# Mutating an antibody Fv against a NUDIX hydrolase

The target is a NUDIX family hydrolase from the Microgenomates group: MSRYHQDEETRVSGERHAGIVIKDKKILLIHRIKEGYEYYVFPGGHRRIDETGSQTVIREAAEETGIKVNDPELAFEFKDYRTRNTDYYYFCEGNQGDQPHLNGEEAGADPEVDYYDPLWINLEKIEELNILPKYAKWWLIEFLKNK

The starting binder is an antibody Fv: VH: QVQLQESGPGLVKPSETLSLTCTVSGGSIDDPLYDWGWIRQPPGKGLEWIGSIFDDGDTDYNPSLKSRVTISVDTSKNQFSLKMNSMTAADTAVYYCARMIGIIIIIPGGDPPTPHAYWGQGTLVTVSS VL: QSALTQPPSVSGAPGQRVAISCTGSSANLSDGNAVHWYQQLPRTAPKLLIYGDDKRASGVPDRFSGSQSGTSASLVITGLQPEDEADYFCQSYDRNGSETVFGTGTKVTVL

The two are predicted to dock like this:
Amino acid sequence: MSRYHQDEETRVSGERHAGIVIKDKKILLIHRIKEGYEYYVFPGGHRRIDETGSQTVIREAAEETGIKVNDPELAFEFKDYRTRNTDYYYFCEGNQGDQPHLNGEEAGADPEVDYYDPLWINLEKIEELNILPKYAKWWLIEFLKNK
Amino acid sequence: QVQLQESGPGLVKPSETLSLTCTVSGGSIDDPLYDWGWIRQPPGKGLEWIGSIFDDGDTDYNPSLKSRVTISVDTSKNQFSLKMNSMTAADTAVYYCARMIGIIIIIPGGDPPTPHAYWGQGTLVTVSS
Amino acid sequence: QSALTQPPSVSGAPGQRVAISCTGSSANLSDGNAVHWYQQLPRTAPKLLIYGDDKRASGVPDRFSGSQSGTSASLVITGLQPEDEADYFCQSYDRNGSETVFGTGTKVTVL
């Protein structure tokens, strides 16, 4: 499957803003199984006209995972010259003790058709997982090696 | 500086399989920010993308060629390869390997790197009996 | 896979301005896909000239400029020089970036 193939309904041309939410050596990810294909994504989405990127991450994390994140700080941008898109990634901390749960628009989805499960994943296990996009996974692994 | 070099036979008989290898030096193919492509150019004509591969083996192919093309990568040798089955005279072309423009990482407060695309010098493949 | 359409040739005298069009469809130019331009001197491999619609690659003189609007892109060469005589190709993507598509190519002749 092409690395750049994305569902058009989940991406709007322009900007995606995503959170790297780390707490107690775990990272907040969303486990997806769609049409038999298993992957993990960062919480995030497209910015609304009246939002900042930080506000987007806060809203999307709450909607997608139920986790309230604090003070997102821009960590890096990926400029993708295939699609003219820029993806923005922010370091965030989630609130202590919170357990992720599906919120908002995904709450009624049929798990056999479109599985959606937000969860905390041990940082030591991320290399084993199909985290997308692959360049963001790669950057995160390199960043963690240098800590 | 990254350099790419095609290697393989210059003459292929009709119906046989073309096998080309691209050797990358001055940089690593084990780099998820770039895709590695094969492009061909018939004499006096334009460029035709054959397909591309990433460091992890993910591939994209030109749909008109997909049924007879396989691209592979060997990160331990810093190489990627093209196999094209059922060659005909219409496949006579210069074959290029290339590192395509990829993704730029921008860190706040830093200058973004300037993207580059690197091409091999090309190798003429003639399909003739 | 449809190629991006370019004029087969354009010409100009030294010092003049030439423009090369690159026309696609909503699936490859106006659908969020970036346009790149390559210069191919005789008997050499293509070399990146313009990337991301309008940005010059390293070492490219500022007399080369690119632009994109709708389903069309344009490469402009001002102050045309004899060494600019070459083939020029645009390149973009199809199907949300999964397929690479080249233009048909334009030969620039310096008179």

Residues are numbered sequentially along each chain. All structures and binding effects here come from computation, not experiment.

The site includes the target's strand from Leu74 to Asp80, the adjoining Tyr81, Arg82 and Arg84, and a helical patch of Lys134, Tyr135, Trp138 and Trp139. The binder's CDR-H3 pairs with the strand through backbone hydrogen bonds, CDR-H1 rests on the helix, and the light chain meets target Tyr81, Arg82 and Arg84.

## Step 1: heavy-chain p.Phe54Tyr and p.Ile105Val

With p.Phe54Tyr and p.Ile105Val, predicted binding strength is higher than for the starting design. In CDR-H2, Phe54 lies against target Arg3 and Tyr4, whereas Tyr54 packs against and hydrogen-bonds to target Arg82. Two heavy-chain salt bridges to target Arg3 disappear. In CDR-H3, the smaller Val105 keeps target Phe78 and Trp139 but releases Trp138. Either mutation could supply the gain, and both are carried forward.

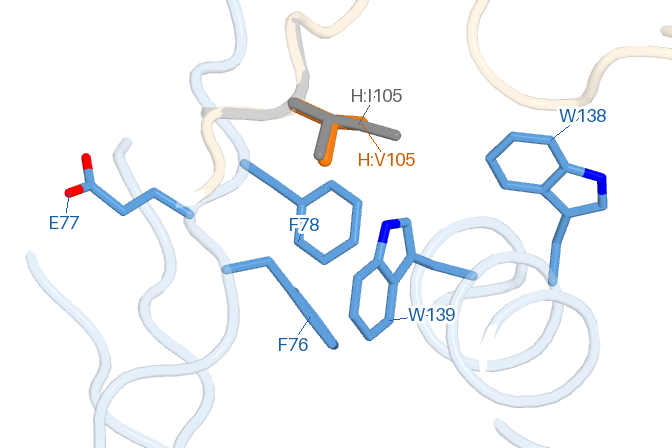
Heavy-chain p.Ile105Val near target Phe78, Trp138 and Trp139, with the old side chain gray, the new one orange and target residues blue. Only one of the repeated predictions is pictured each time, with dashes for its possible hydrogen bonds; the discussion ignores those that don't recur across predictions.

## Step 2: heavy-chain p.Ile104Leu

The p.Ile104Leu variant is predicted to bind more strongly than the best design so far. Both isomers pair with the backbone of target Lys79 and pack against Tyr81. The pose shifts, bringing heavy-chain Pro32 onto target Lys134 and light-chain Tyr93 onto target Tyr81, while heavy-chain Tyr54 loses its hydrogen bond. Moving the side-chain branch away from the backbone may let the loop settle better. Leu104 is retained.

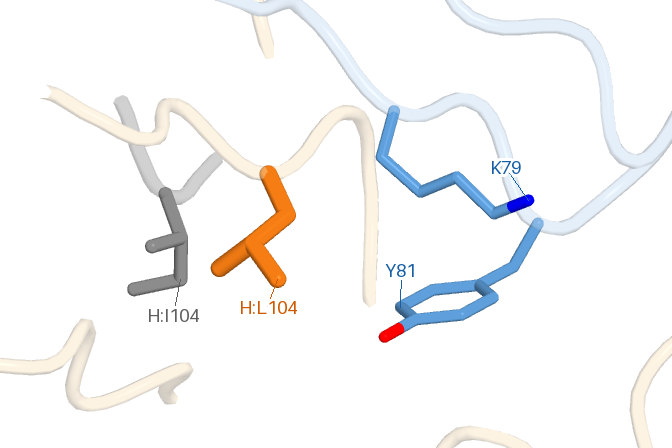
Heavy-chain p.Ile104Leu beside target Lys79 and Tyr81.

## Step 3: heavy-chain p.Ile103Val

Relative to the best design so far, p.Ile103Val is predicted to strongly disfavor complex formation. Valine touches the same target residues as isoleucine: Phe78, Asp80 and Tyr135. With one carbon fewer, it may fill this space between strand and helix less well, and heavy-chain Pro32 also loses target Lys134 and Tyr135. Ile103 stays.

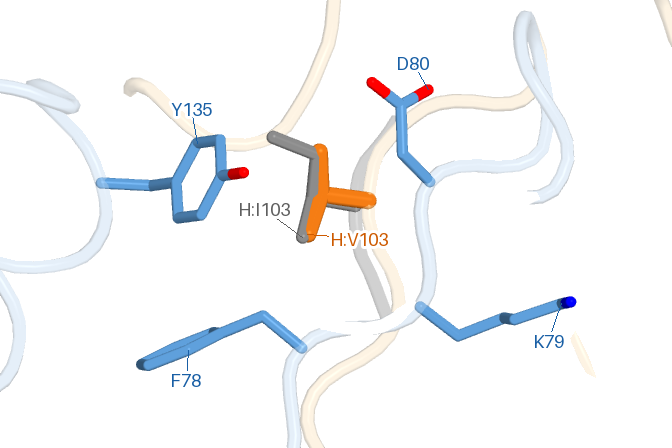
Heavy-chain p.Ile103Val among target Phe78, Asp80 and Tyr135.

## Step 4: heavy-chain p.Leu33Phe and p.Ile103Leu

For p.Leu33Phe with p.Ile103Leu, the computed binding verdict is very unfavorable. In CDR-H1, Phe33 keeps leucine's contacts with target Phe78, Tyr135 and Trp138. Leu103 holds target Asp80 and Tyr135 but loses Phe78, suggesting that shape matters here as well as size. The bulkier Phe33 may also contribute, and neither mutation is kept.

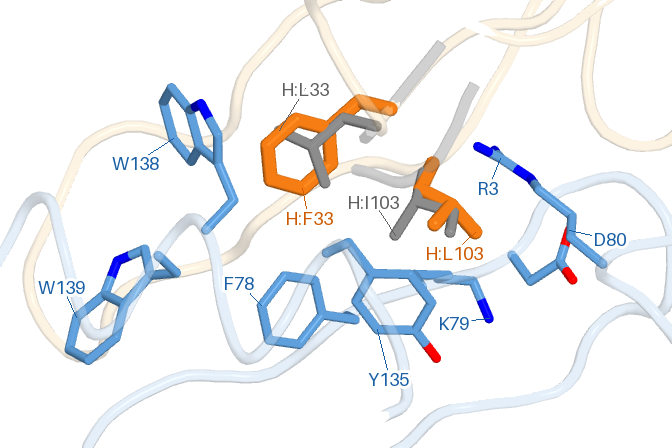
Heavy-chain p.Leu33Phe and p.Ile103Leu near target Phe78, Asp80, Tyr135 and Trp138.

## Step 5: light-chain p.Gly32Asp and p.Gly97Leu

Together, p.Gly32Asp and p.Gly97Leu are expected to make the antibody bind much worse. In CDR-L1, Gly32 makes a backbone hydrogen bond to target Arg84; in the shifted pose, Asp32 bonds to target Ser13 instead. In CDR-L3, Leu97 loses glycine's backbone bond to target Arg82 and finds no stable replacement. Either change might disturb the fit around these arginines, and both are discarded.

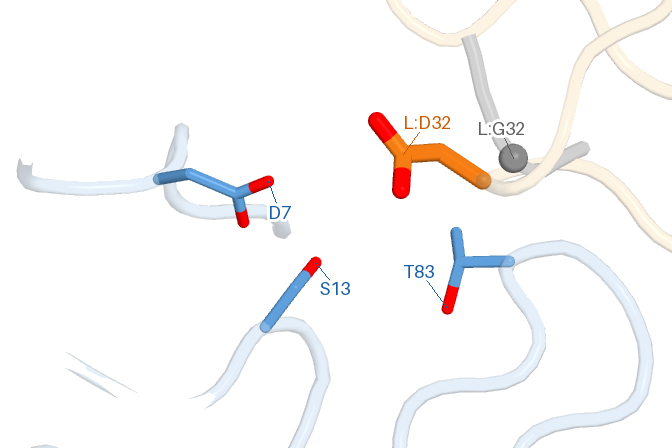
Light-chain p.Gly32Asp near target Asp7, Ser13 and Thr83, with the old binder laid onto the new pose.

## Step 6: heavy-chain p.Leu104Pro and light-chain p.Gly97Ser

Comparing p.Leu104Pro plus p.Gly97Ser with the best design so far, the predicted advantage lies heavily with the existing design. Pro104 still contacts target Tyr81 and the Lys79 backbone, but proline has no amide hydrogen and generally suits strand pairing poorly. Even the small Ser97 loses the bond to target Arg82. Both are plausible costs, and the pair is dropped.

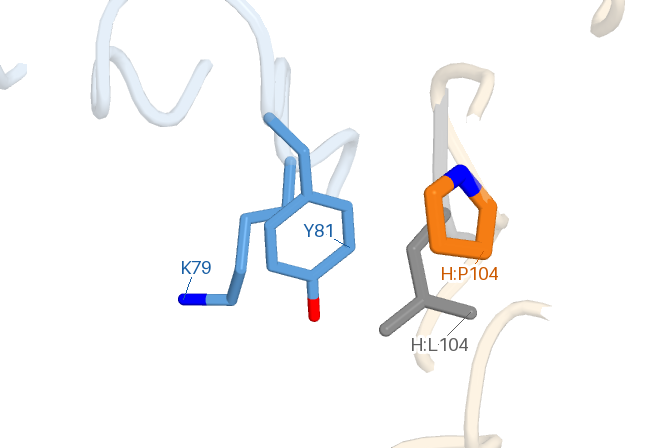
Heavy-chain p.Leu104Pro beside target Lys79 and Tyr81.

## Step 7: heavy-chain p.Leu33Gly and p.Gly102Gln

Modelled binding strength with p.Leu33Gly and p.Gly102Gln is higher than for the best design so far. Gly33 gives up leucine's packing against target Phe78, Tyr135 and Trp138. In CDR-H3, Gly102 only grazes target Lys79, whereas Gln102 hydrogen-bonds to target Asp80 and pairs with the Tyr81 backbone. Heavy-chain Asp55 gains a backbone hydrogen bond to target Lys134, and heavy-chain Asp60 replaces Asp35 as the salt-bridge partner of target Arg82.

Longer strand pairing and an amide partner for the target's carboxylate could explain the gain, although removing the leucine may help too. Both mutations are carried forward.

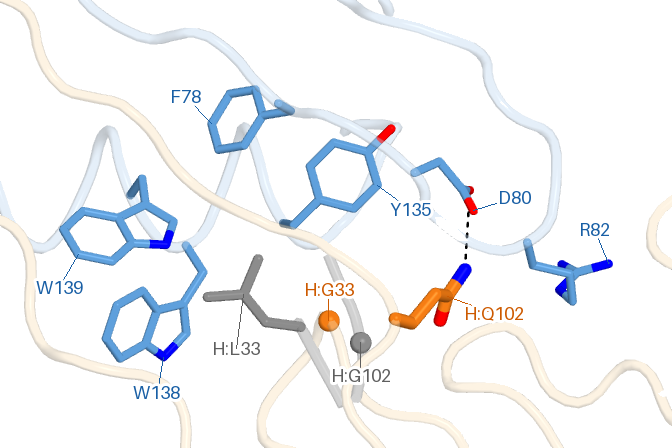
Heavy-chain p.Gly102Gln and p.Leu33Gly near target Phe78, Asp80, Arg82 and Trp138.

## Step 8: heavy-chain p.Val105His and light-chain p.Gly97Trp

The variant with p.Val105His and p.Gly97Trp is expected to bind far less strongly. His105 keeps valine's contacts with target Phe78 and Trp139, but places a polar ring on a hydrophobic surface. Trp97 trades the backbone bond to target Arg82 for packing against Arg82 and Thr83. The pose shifts, and heavy-chain Pro32 and Asp55 lose target Lys134. Either larger side chain could be responsible, and neither is adopted.

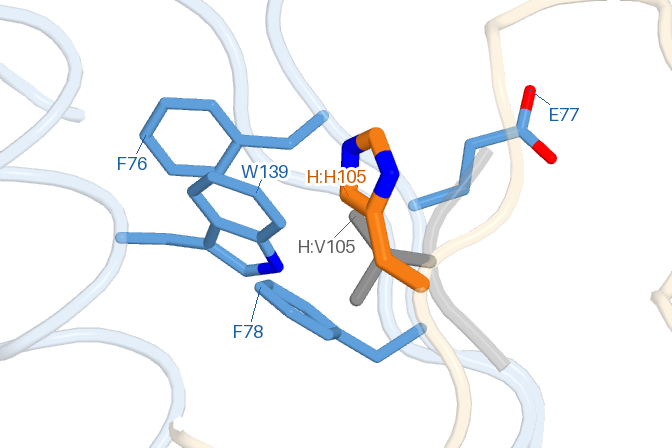
Heavy-chain p.Val105His near target Phe76, Phe78 and Trp139.

## Step 9: heavy-chain p.His116Asp

In the model, p.His116Asp seems to leave complex formation essentially unaffected. Neither histidine nor aspartate at this CDR-H3 position makes a lasting target contact, which probably explains why the added charge matters little. His116 remains.

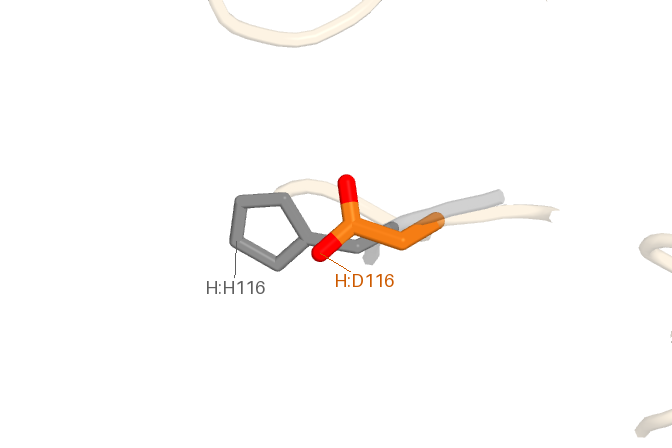
Heavy-chain p.His116Asp, with no target residue close enough to draw.

## Step 10: heavy-chain p.Ile103Trp and light-chain p.Asn33Tyr

Looking at p.Ile103Trp with p.Asn33Tyr, the predicted binding verdict is strongly unfavorable. Trp103 keeps target Asp80 and Tyr135 and reaches Arg82, but loses Phe78. In CDR-L1, Tyr33 packs against target Thr83, and a backbone hydrogen bond to target Arg84 replaces asparagine's bond. The pose shifts. A poorly fitting indole would agree with the other results at heavy-chain position 103, though the tyrosine may share the cost. Both are set aside.

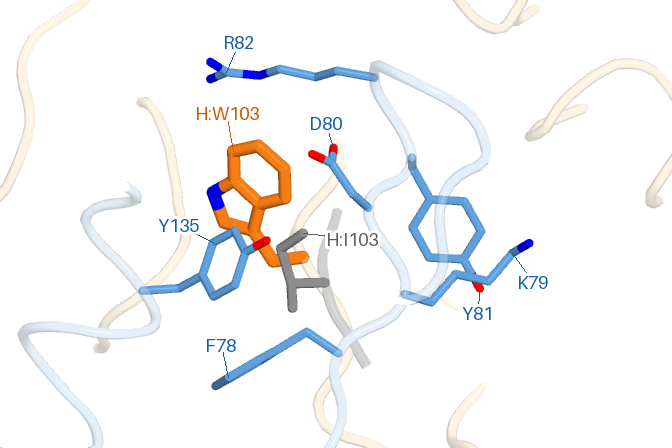
Heavy-chain p.Ile103Trp near target Phe78, Asp80, Arg82 and Tyr135.

## Step 11: light-chain p.Arg95Pro

With p.Arg95Pro, the antibody is expected to bind about as well as before. Arginine and proline at this CDR-L3 position both make a backbone hydrogen bond to target Arg84, so the side chain appears to contribute little. Arg95 stays.

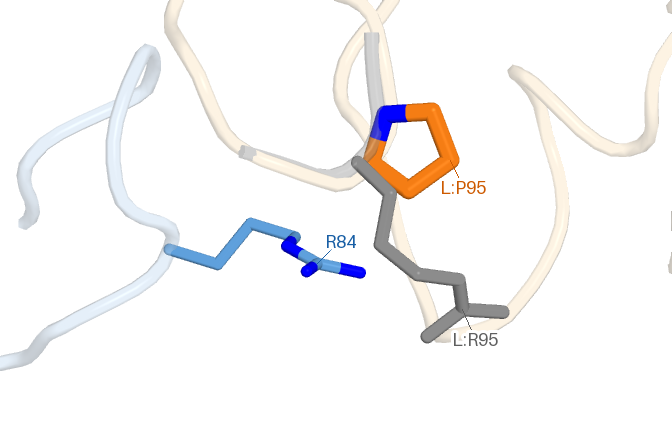
Light-chain p.Arg95Pro beside target Arg84.

## Step 12: light-chain p.Gly32Glu

Between p.Gly32Glu and the best design so far, the computed advantage goes to the existing design by a wide margin. Gly32 now only brushes target Arg84. Glu32 brushes target Arg82, Thr83 and Arg84 without forming a salt bridge, while heavy-chain Pro32 loses target Lys134 and Tyr135. An unpaired carboxylate may unsettle the interface, but the local contacts do not explain so large a loss. Glycine is retained.

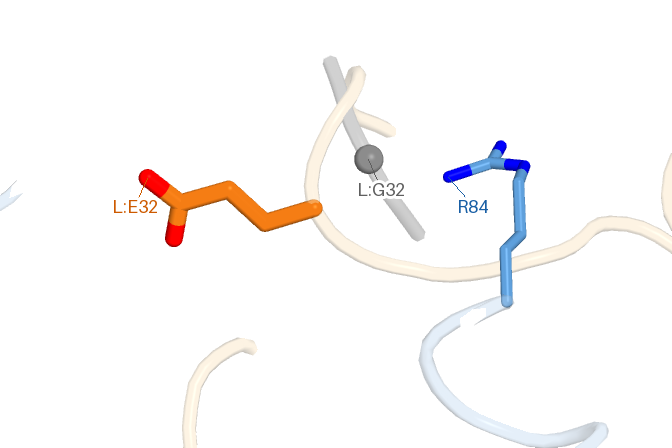
Light-chain p.Gly32Glu near target Arg84, with the old binder laid onto the new pose.

## Step 13: heavy-chain p.Pro32Glu

Predicted binding strength for p.Pro32Glu is far lower than for the best design so far. Pro32 packs against target Lys134, Tyr135 and Trp138. Glu32 keeps the first two, hydrogen-bonds to their backbone and adds target Pro133, but loses Trp138. Heavy-chain Asp55 also loses its bond to target Lys134. The new bonds apparently cannot repay the loss of a rigid, nonpolar ring and the cost of desolvating a charge. Pro32 stays.

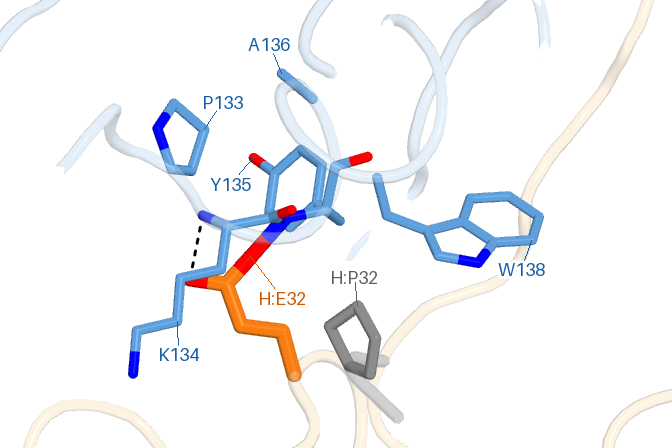
Heavy-chain p.Pro32Glu near target Pro133, Lys134, Tyr135 and Trp138.

## Step 14: heavy-chain p.Leu104Ile and p.Ile106Thr

The variant with p.Leu104Ile and p.Ile106Thr is predicted to bind about as strongly as the best design so far. Ile104 preserves the contacts with target Lys79 and Tyr81. Thr106 loses isoleucine's packing against target Glu77 but keeps the backbone bond to it, so strand pairing survives. Since leucine is favored in step 2, the tie may conceal offsetting effects. Neither mutation is carried forward.

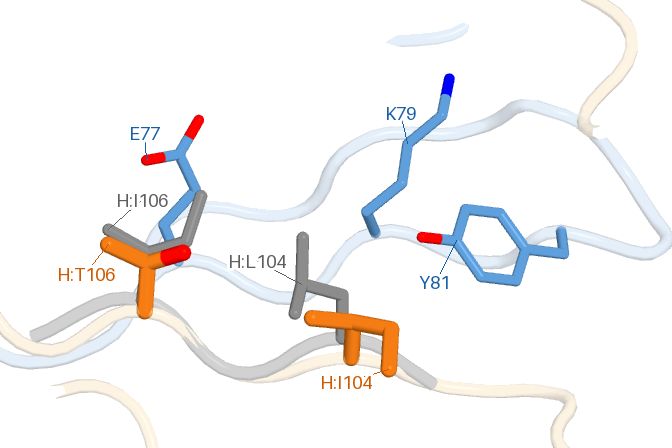
Heavy-chain p.Leu104Ile and p.Ile106Thr along target Glu77, Lys79 and Tyr81.

## Step 15: light-chain p.Asn33Gln and p.Gly52Leu

Together, p.Asn33Gln and p.Gly52Leu are predicted to disfavor complex formation sharply. Gln33 replaces asparagine's hydrogen bond to target Arg84 with a backbone bond. In CDR-L2, Gly52 scarcely meets target Tyr81, whereas Leu52 packs against Tyr81 and Arg84. The pose shifts, and heavy-chain Pro32 loses target Lys134 and Tyr135. Extra bulk at either position may pull the antibody away from the helix. Both mutations are dropped.

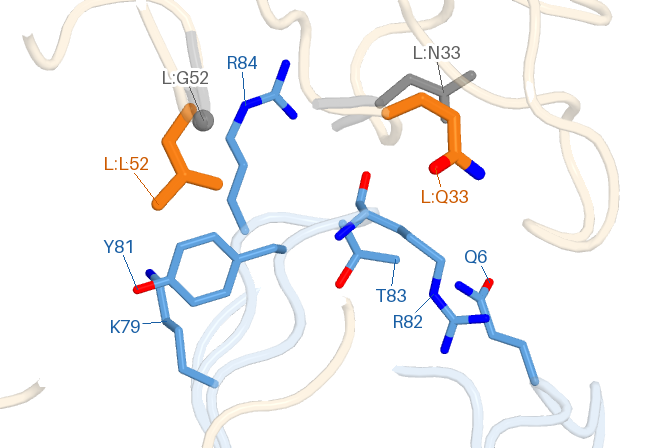
Light-chain p.Asn33Gln and p.Gly52Leu near target Tyr81, Arg82 and Arg84, with the old binder laid onto the new pose.

## Step 16: light-chain p.Gly32Pro

For p.Gly32Pro, the modelled binding verdict is neutral. Proline gives up glycine's faint contact with target Arg84 and makes no stable one of its own. Glycine's flexibility therefore seems dispensable, and the trouble with glutamate more likely reflects charge or reach. Gly32 remains.

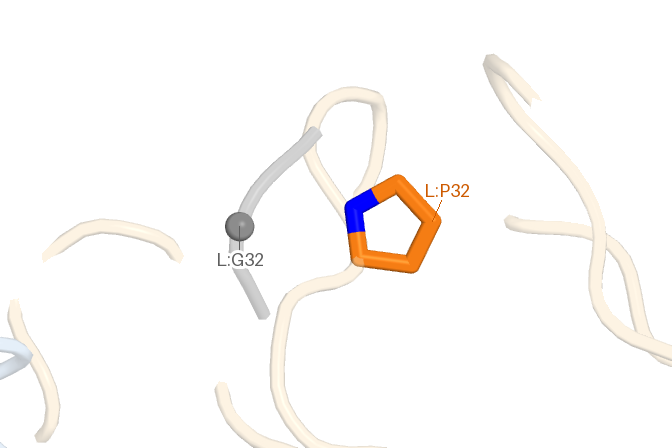
Light-chain p.Gly32Pro, with the old binder laid onto the new pose and no target residue close enough to draw.

## Step 17: heavy-chain p.Pro32Phe and light-chain p.Gly97Pro

Combining p.Pro32Phe and p.Gly97Pro is expected to make the antibody bind worse. Phe32 keeps target Lys134, Tyr135 and Trp138 and adds Trp139, but heavy-chain Ile103 loses target Tyr135. Pro97 lacks the backbone bond to target Arg82. Broader aromatic packing apparently does not offset these losses, and neither mutation is kept.

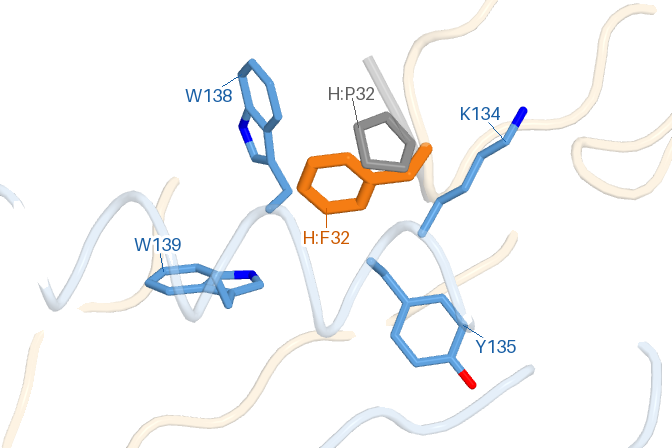
Heavy-chain p.Pro32Phe near target Lys134, Tyr135, Trp138 and Trp139.

## The resulting design

The best design overall comes from step 7 and carries heavy-chain p.Leu33Gly, p.Phe54Tyr, p.Gly102Gln, p.Ile104Leu and p.Ile105Val. It is predicted to bind far better than the starting design, with a confidently modelled interface.

Its sequence is: VH: QVQLQESGPGLVKPSETLSLTCTVSGGSIDDPGYDWGWIRQPPGKGLEWIGSIYDDGDTDYNPSLKSRVTISVDTSKNQFSLKMNSMTAADTAVYYCARMIQILVIIPGGDPPTPHAYWGQGTLVTVSS VL: QSALTQPPSVSGAPGQRVAISCTGSSANLSDGNAVHWYQQLPRTAPKLLIYGDDKRASGVPDRFSGSQSGTSASLVITGLQPEDEADYFCQSYDRNGSETVFGTGTKVTVL

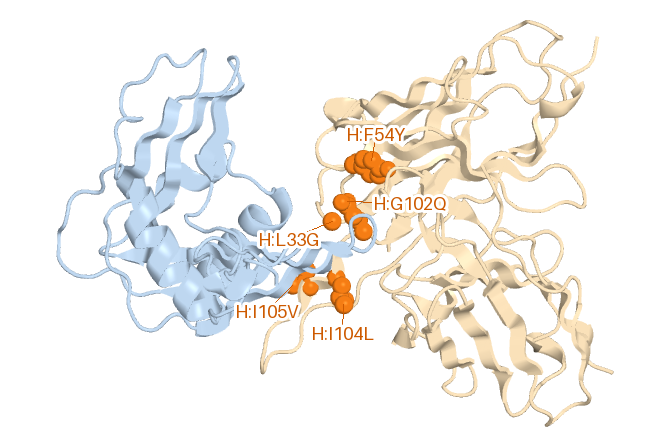
The whole final complex, with the target pale blue, the binder pale orange and side chains that differ from the start as orange spheres.

## What this target wants from a binder

The predictions favor a CDR-H3 that pairs with the target's backbone at Glu77, Lys79 and Tyr81, through heavy-chain positions 106, 104 and 102. The clearest side-chain preferences are heavy-chain Ile103 between target Phe78 and Tyr135, the compact, nonpolar heavy-chain Pro32 against the helix, and leucine at heavy-chain 104 beside target Tyr81. With less certainty, because they arrive in pairs, the predictions favor heavy-chain Gln102 facing target Asp80, Val105 against target Phe78 and Trp139, Tyr54 against target Arg82, and Gly33.

The light chain surrounds target Tyr81 with Ala34, His36, Tyr51 and Tyr93. Light-chain Gly97 and Asn33, which hydrogen-bond to target Arg82 and Arg84 respectively, seem best kept: every variant replacing either is predicted to fare worse, although each also carries a second mutation. Heavy-chain 116 and light-chain 95 tolerate the changes tried.

The predictions argue against reshaping heavy-chain Ile103, placing acidic residues at position 32 of either chain, and adding bulk that shifts the pose, even when it creates new contacts.